Interface variants of a minibinder against a Christensenella Rrf2 regulator

The target was an Rrf2 family transcriptional regulator from Christensenella.

Target sequence: MQLTRTTDYAIRIIMYLSKTRRVTSAGEIAGQIGIAKKSLLATANKLRSARLIAGHMGVSGGYSLMRRPEDISLLDIMEVTEGSIKINHCLEHGKINSCFLSEYCPVHEFYCDLQKKLEESFASVTIRQLLDRAAKKPE

Starting binder sequence: SGFADQFGRNLAFALKAMLTVVHILKRIGVSSPAAERSFEELIAEAVQFLRSMGFDRQARRLQREIRELDAELAAEN

The predicted pose of the binder on its target:
């Protein structure tokens, strides 16, 4: 199974907009990050609906960031593109099979631990950090 | 059986998502050895947990699927 291309494209779009720091046309973004314009527009719509980027009309239109790169984490992007990244939905439901949601079930404890580690890992990585690391390329 | 399969699929989904992000970071030149070690530890924990529950078939499937995705993503770099 592959990660959705939406997540990959979203990271690339936001990193590029962080570099240009201006309203940037859909054509320029798509050309520079190497994806089809239709795929760019679909991904940008999700990012715009989540208020990570702003859309601008007209011949000089395009997209711009609505948040600073240091205020956007990988977790923020994945929650937009993948929906919930919750491994275990039993904490969110009122009625679940007793084994699955039981406080005595070791599965529940494992889900909570894994979920916390995943969220901490993705939340700790900001677009600013990715930009800084990309500017410092090792051989 | 049904529970074990669903549990294995949920773990696989989460770990595959994390693996894909690790490879995206590598493609853009920002990989971290510490993040890669943490991911390897999470895989080992998930596999061991499945085995401790008696879900050996699901543990082997998880390992295989992670390996296959890792190789597929590495080939795209």
């Amino acid at each position: 199974m592959q990660l959705t291309r939406t997540t990959d494209y979203a990271i690339r779009i936001i990193m590029y907009l962080s570099k240009t720091r201006r309203v940037t046309s859909a054509g320029e973004i798509a050309g520079q990050i190497g994806i089809a314009k239709k795929s760019l527009l679909a991904t940008a719509n999700k990012l715009r609906s989540a208020r990570l980027i702003a859309g601008h009309m007209g011949v000089s239109g395009g997209y711009s960031l609505m948040r600073r790169p240091e205020d956007i984490s990988l977790l923020d992007i994945m929650e937009v593109t993948e929906g919930s990244i919750k491994i275990n939905h039993c904490l969110e439901h009122g009625k679940i099979n007793s084994c699955f949601l039981s406080e005595y079930c070791p599965v529940h404890e494992f889900y909570c631990d894994l979920q916390k580690k995943l969220e901490e890992s993705f939340a700790s990585v900001t677009i600013r950090q990715l930009l800084d690391r990309a500017a410092k390329k090792p051989e | 059986s049904g529970f074990a399969d669903q549990f294995g699929r949920n773990l696989a989904f989460a770990l595959k998502a994390m693996l894909t992000v690790v490879h995206i970071l590598k493609r853009i030149g920002v990989s971290s050895p510490a993040a890669e070690r943490s991911f390897e530890e999470l895989i080992a924990e998930a596999v061991q947990f499945l085995r401790s529950m008696g879900f050996d078939r699901q543990a082997r499937r998880l390992q295989r699927e992670i390996r296959e995705l890792d190789a597929e993503l590495a080939a795209e770099n």

All structures and binding outcomes described here were computed predictions, and none was measured.

Step 1 combined the binder edits E45M and E72F. Benchmarked against the starting design, which remained the incumbent, the variant ranked about equally for predicted binding. On helix 2, M45 gave up the salt bridge between E45 and target K117 but lay against both that lysine and target F110, so nonpolar contact may have compensated. Position 72 merely grazed the target's N terminus in either form.

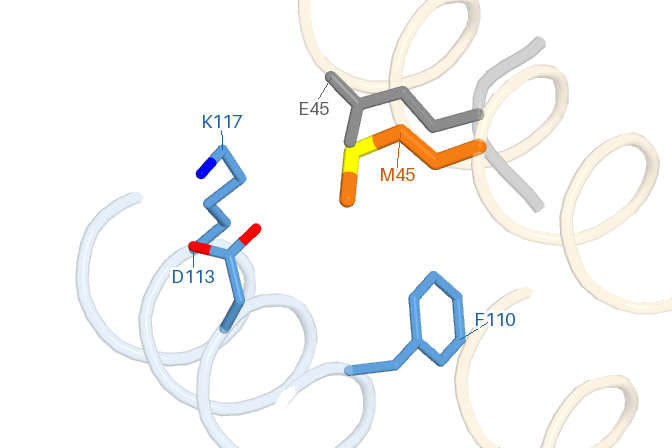
E45M beside target F110, D113 and K117, with the old side chain in gray, the new one in orange and target residues in blue. Here and below, any dashes link polar atoms that lie close in one sampled model; the text goes by what most predictions agree on, which may be fewer bonds.

Step 2 introduced L11I, E45D and F49L, which made an essentially unchanged partner in the model and were not retained. Binder I11 still met target F110, and L49 kept target F110 while losing target V107. The shorter D45 made no lasting contact, again suggesting that the salt bridge was dispensable.

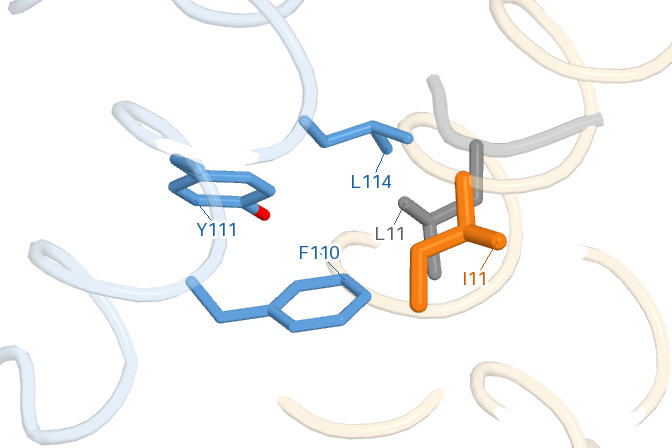
L11I with target F110, Y111 and L114.

In step 3, A14W, I24H and L69T weakened the predicted interaction. A14 had rested against target I87, and I24 against target D8 and I11, whereas L69 was peripheral. The variant could not be placed reliably, so its contacts were unknown. Crowding by tryptophan in a space that had held a methyl group was one plausible cause.

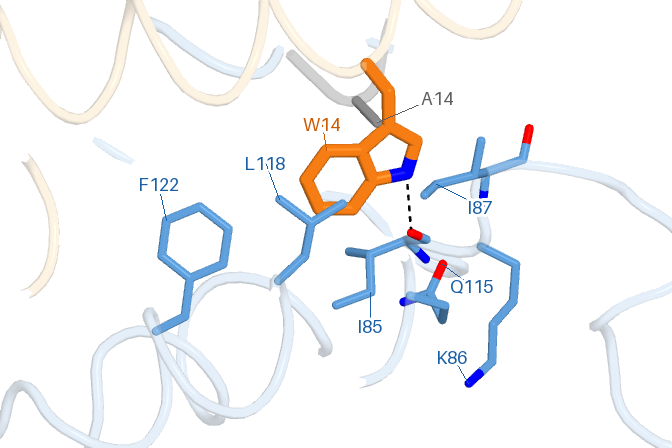
A14W with target I85, I87, L118 and F122.

Step 4 brought together N10D, L42K and E45V. All told, the variant was predicted to bind more weakly, and its position on the target was uncertain. N10 had formed hydrogen bonds with target Y111 and the backbone of target I87, and aspartate lacks asparagine's side-chain donor. Lysine put a positive charge where L42 had met target L114 and K117. Either change could have been costly.

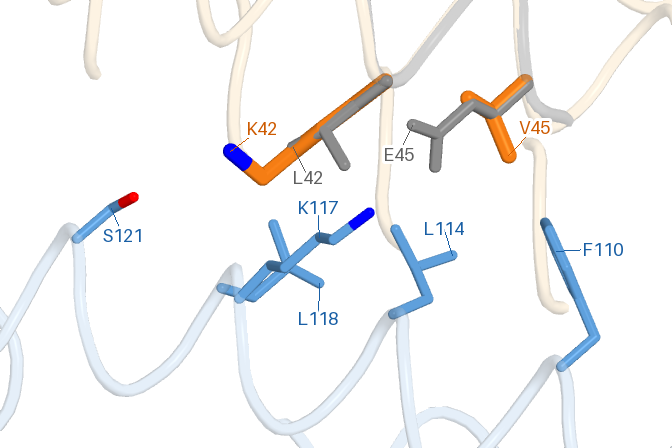
L42K and E45V laid onto the incumbent's pose, with target F110, L114, K117 and L118.

Step 5 tested I24R alone. Relative to the incumbent, it seemed to disfavor complex formation in the model, which gave no dependable pose. Although target D8 offered a possible charge partner, the result suggested that compact nonpolar contact with target I11 mattered more.

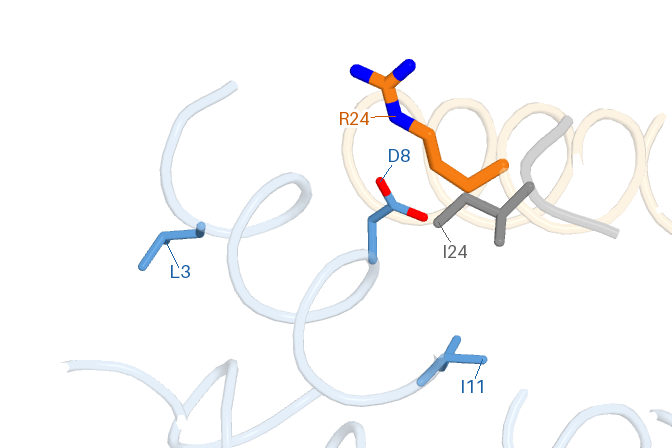
I24R with target L3, D8 and I11.

For step 6, comprising F7W, K16Y and T20Y, predicted binding moved downward. Along helix 1, F7 had contacted target V107 and Y111, K16 target M1, and T20 target L3. The large aromatic replacements may have overfilled this face, but no trustworthy pose was available to show a clash.

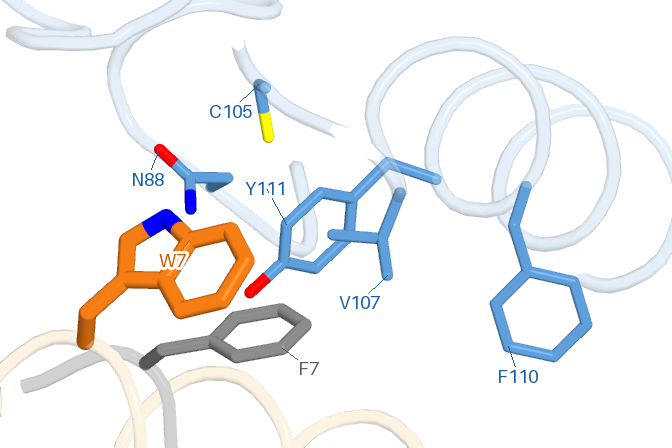
F7W with target N88, V107, F110 and Y111.

In step 7, F49M ranked level with the incumbent for predicted binding and was not kept. Methionine preserved the contacts with target V107 and F110, implying that a flexible nonpolar chain could stand in for the ring in this background.

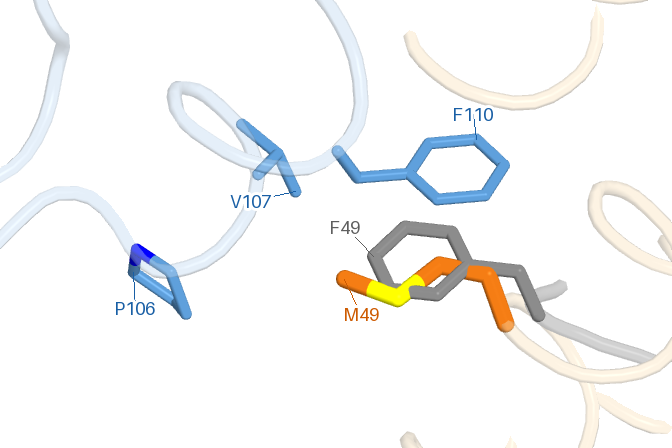
F49M with target P106, V107 and F110.

With S32N and L42M, step 8 yielded a partner predicted to be neither tighter nor looser, and the starting design stayed in place. M42 retained target L114 and exchanged target K117 for target L118, remaining on the same target helix. Loop residue 32 lost only a glancing contact with target R133.

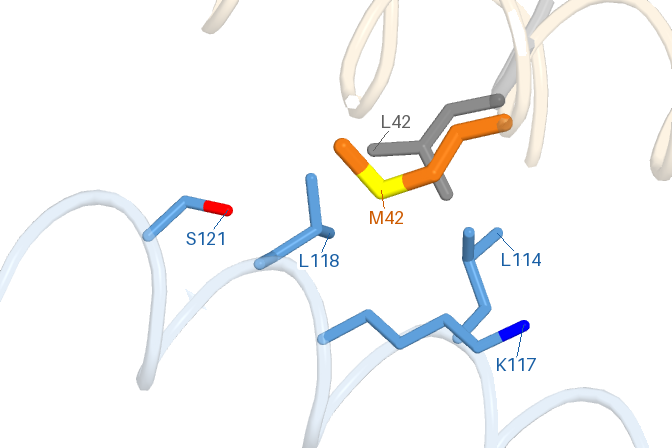
L42M with target L114, K117, L118 and S121.

In step 9, V21K and F49W weakened the modelled interaction and left the binding geometry unresolved. V21 had sat against target M78 and F122, a hydrophobic site where burying a lysine charge would probably be expensive. A poor fit of the larger W49 beside target V107 and F110 could not be excluded.

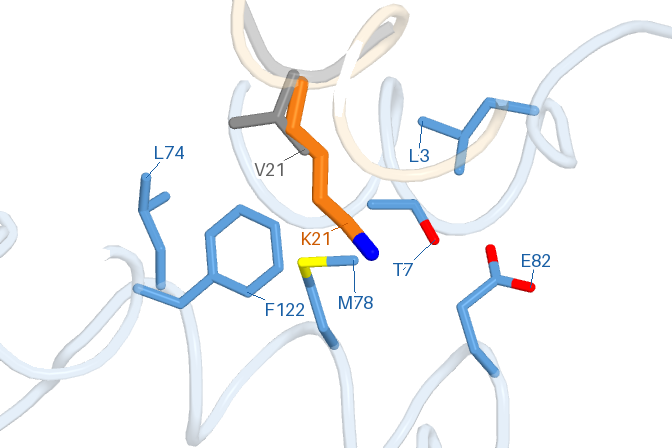
V21K laid onto the incumbent's pose, with target L3, L74, M78, E82 and F122.

Step 10 combined F7V, L42M and A46S. Overall, the variant was predicted to bind far more strongly, and it became the incumbent. The smaller V7 still reached target V107 and Y111. M42 added target L118 to the contacts with target L114 and K117, and S46 settled against target F110, which A46 had only brushed. Because L42M had brought no gain alongside S32N, reduced bulk at position 7 or closer contact at position 46 may have contributed, but no edit was isolated.

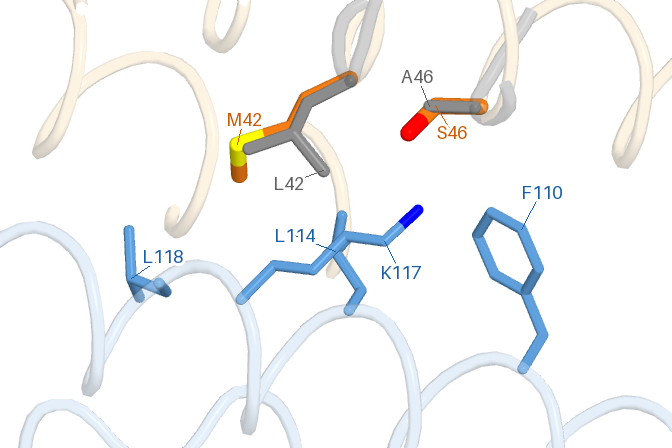
L42M and A46S with target F110, L114, K117 and L118.

Step 11 applied F3L, L11F and I28L, which appeared to disfavor the modelled complex relative to the new incumbent. Binder L3 kept target F100 but lost target V107, while F11 added target L114. Position 28 switched from target L130 to target R12. The loss of hydrophobic contacts at both ends of helix 1 may have outweighed what the new ring provided.

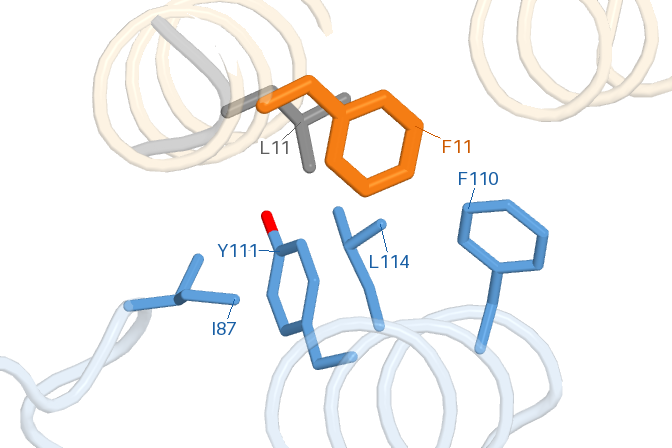
L11F with target I87, F110, Y111 and L114.

For step 12, S31P and M53Q, predicted binding moved sharply upward, and both edits were carried forward. P31 only skimmed target R133, and Q53 grazed target P106 where M53 had grazed target V107. Elsewhere, A14 gained target L114 and I28 gained target R12. These modest changes did not explain so large an effect. Proline may have stiffened the loop after helix 1, or glutamine may have suited an exposed rim position.

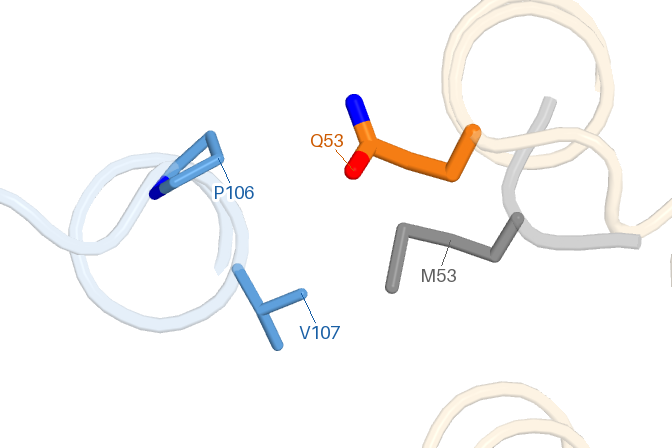
M53Q with target P106 and V107.

In step 13, the variant with F49L and E72M ranked below the incumbent for predicted binding. L49 lost the contact that F49 now made with target P106, and M72 had no stable partner. F3 also lost target V107, and M42 lost target L118. F49L had been tolerated in step 2, so any cost from it probably depended on the background, perhaps on the ring's added reach to target P106.

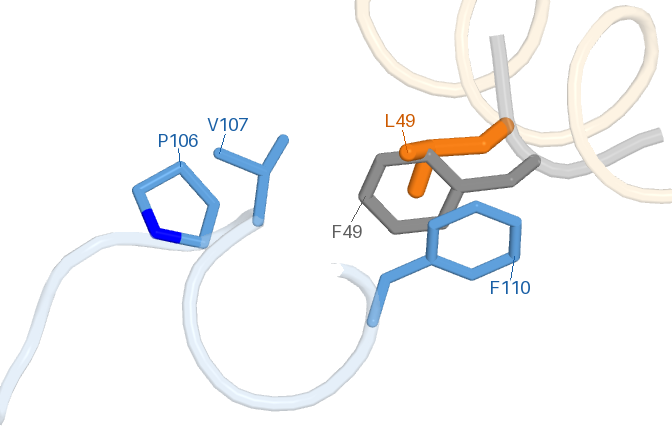
F49L with target P106, V107 and F110.

Step 14 introduced V21M alone, giving a partner predicted to be tighter, which became the incumbent. M21 kept target M78 and F122 and extended to target L3, I11 and L74. Binder F13 and A17 also gained main-chain hydrogen bonds with target M1. Methionine apparently filled a hydrophobic pocket that valine had left partly empty, supplying length without the charge of the lysine tried in step 9.

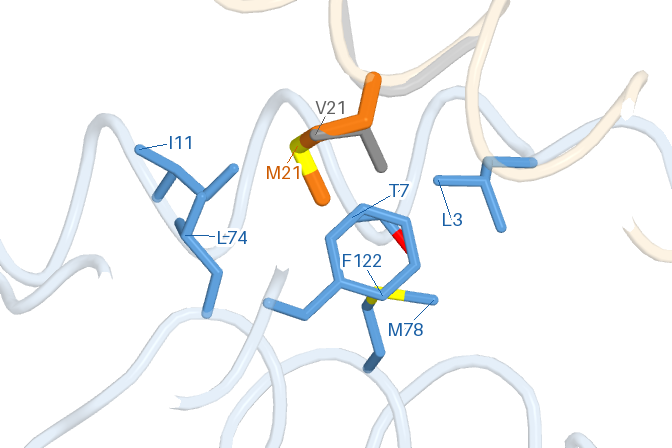
V21M with target L3, I11, L74, M78 and F122.

In step 15, Q53F and L73A greatly weakened the predicted interaction. F53 lay against target P106 and V107, which Q53 had scarcely reached, and A73 lost a marginal contact with target Q2. Meanwhile, V7 lost target V107, and both M21 and I28 lost target I11. A bulky ring at the rim may have displaced helix 1, or shortening L73 may have loosened the binder's own fold.

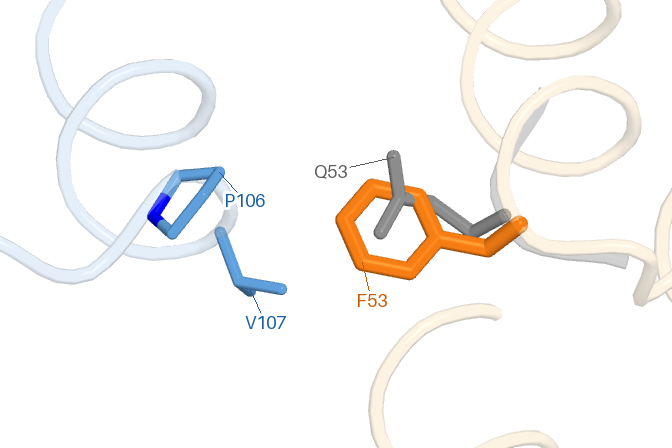
Q53F with target P106 and V107.

Step 16 paired A17L with I28L. On balance, the variant was expected to bind more weakly, and it was set aside. L17 reached target M78, I85 and L118 instead of target L3, but the main-chain hydrogen bonds from binder positions 13 and 17 to target M1 disappeared, suggesting that leucine had displaced the target's N terminus. L28 lost target M15. Both variants containing I28L fared worse, although that edit was never tested alone.

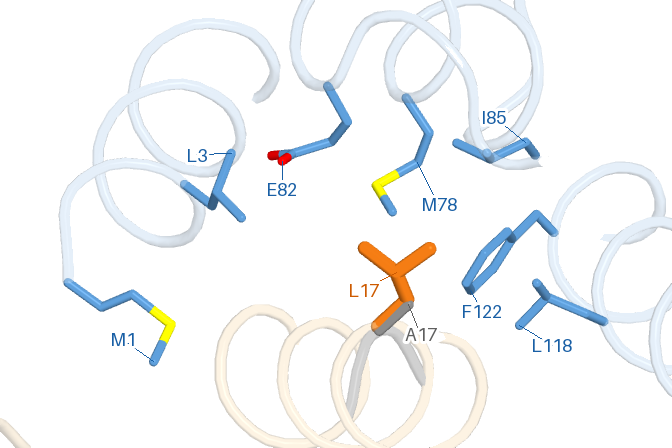
A17L with target M1, L3, M78, I85 and L118.

The best design overall was that of step 14, which carried F7V, V21M, S31P, L42M, A46S and M53Q and ranked far above the start for predicted binding.

Final binder sequence: SGFADQVGRNLAFALKAMLTMVHILKRIGVPSPAAERSFEEMIAESVQFLRSQGFDRQARRLQREIRELDAELAAEN

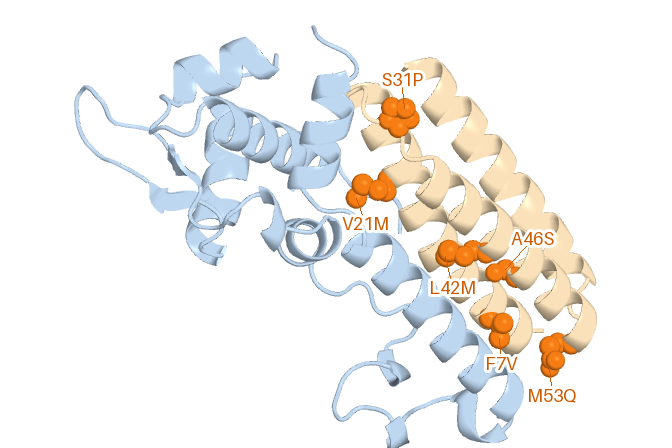
The final complex, with the target in pale blue, the binder in pale orange and side chains that differ from the start as orange spheres.

Taken together, the predictions favored a largely hydrophobic face on helix 1. Its best-supported feature was a long, uncharged M21 in the pocket of target L3, I11, L74, M78 and F122, flanked by binder M18, I24, L25 and I28. Small residues at binder positions 14 and 17 appeared to leave room for target I87 and the target's N terminus. Polar contacts included N10 with target Y111 and R27 with target D8.

Along the target stretch from P106 to L118, the favored binder presented F3, a compact V7, L11, M42, a small S46 and F49, while the salt bridge from E45 seemed optional. Proline at binder position 31 and glutamine at 53 were favored as a pair. The predictions argued against arginine at binder position 24 and, less certainly because the edits came in groups, against charge at 10, 21 or 42, added bulk at 7, 14, 17 or 53, and leucine at 28. New local contacts did not improve predicted binding when helix 1 lost its hold on the target elsewhere in steps 11, 15 and 16.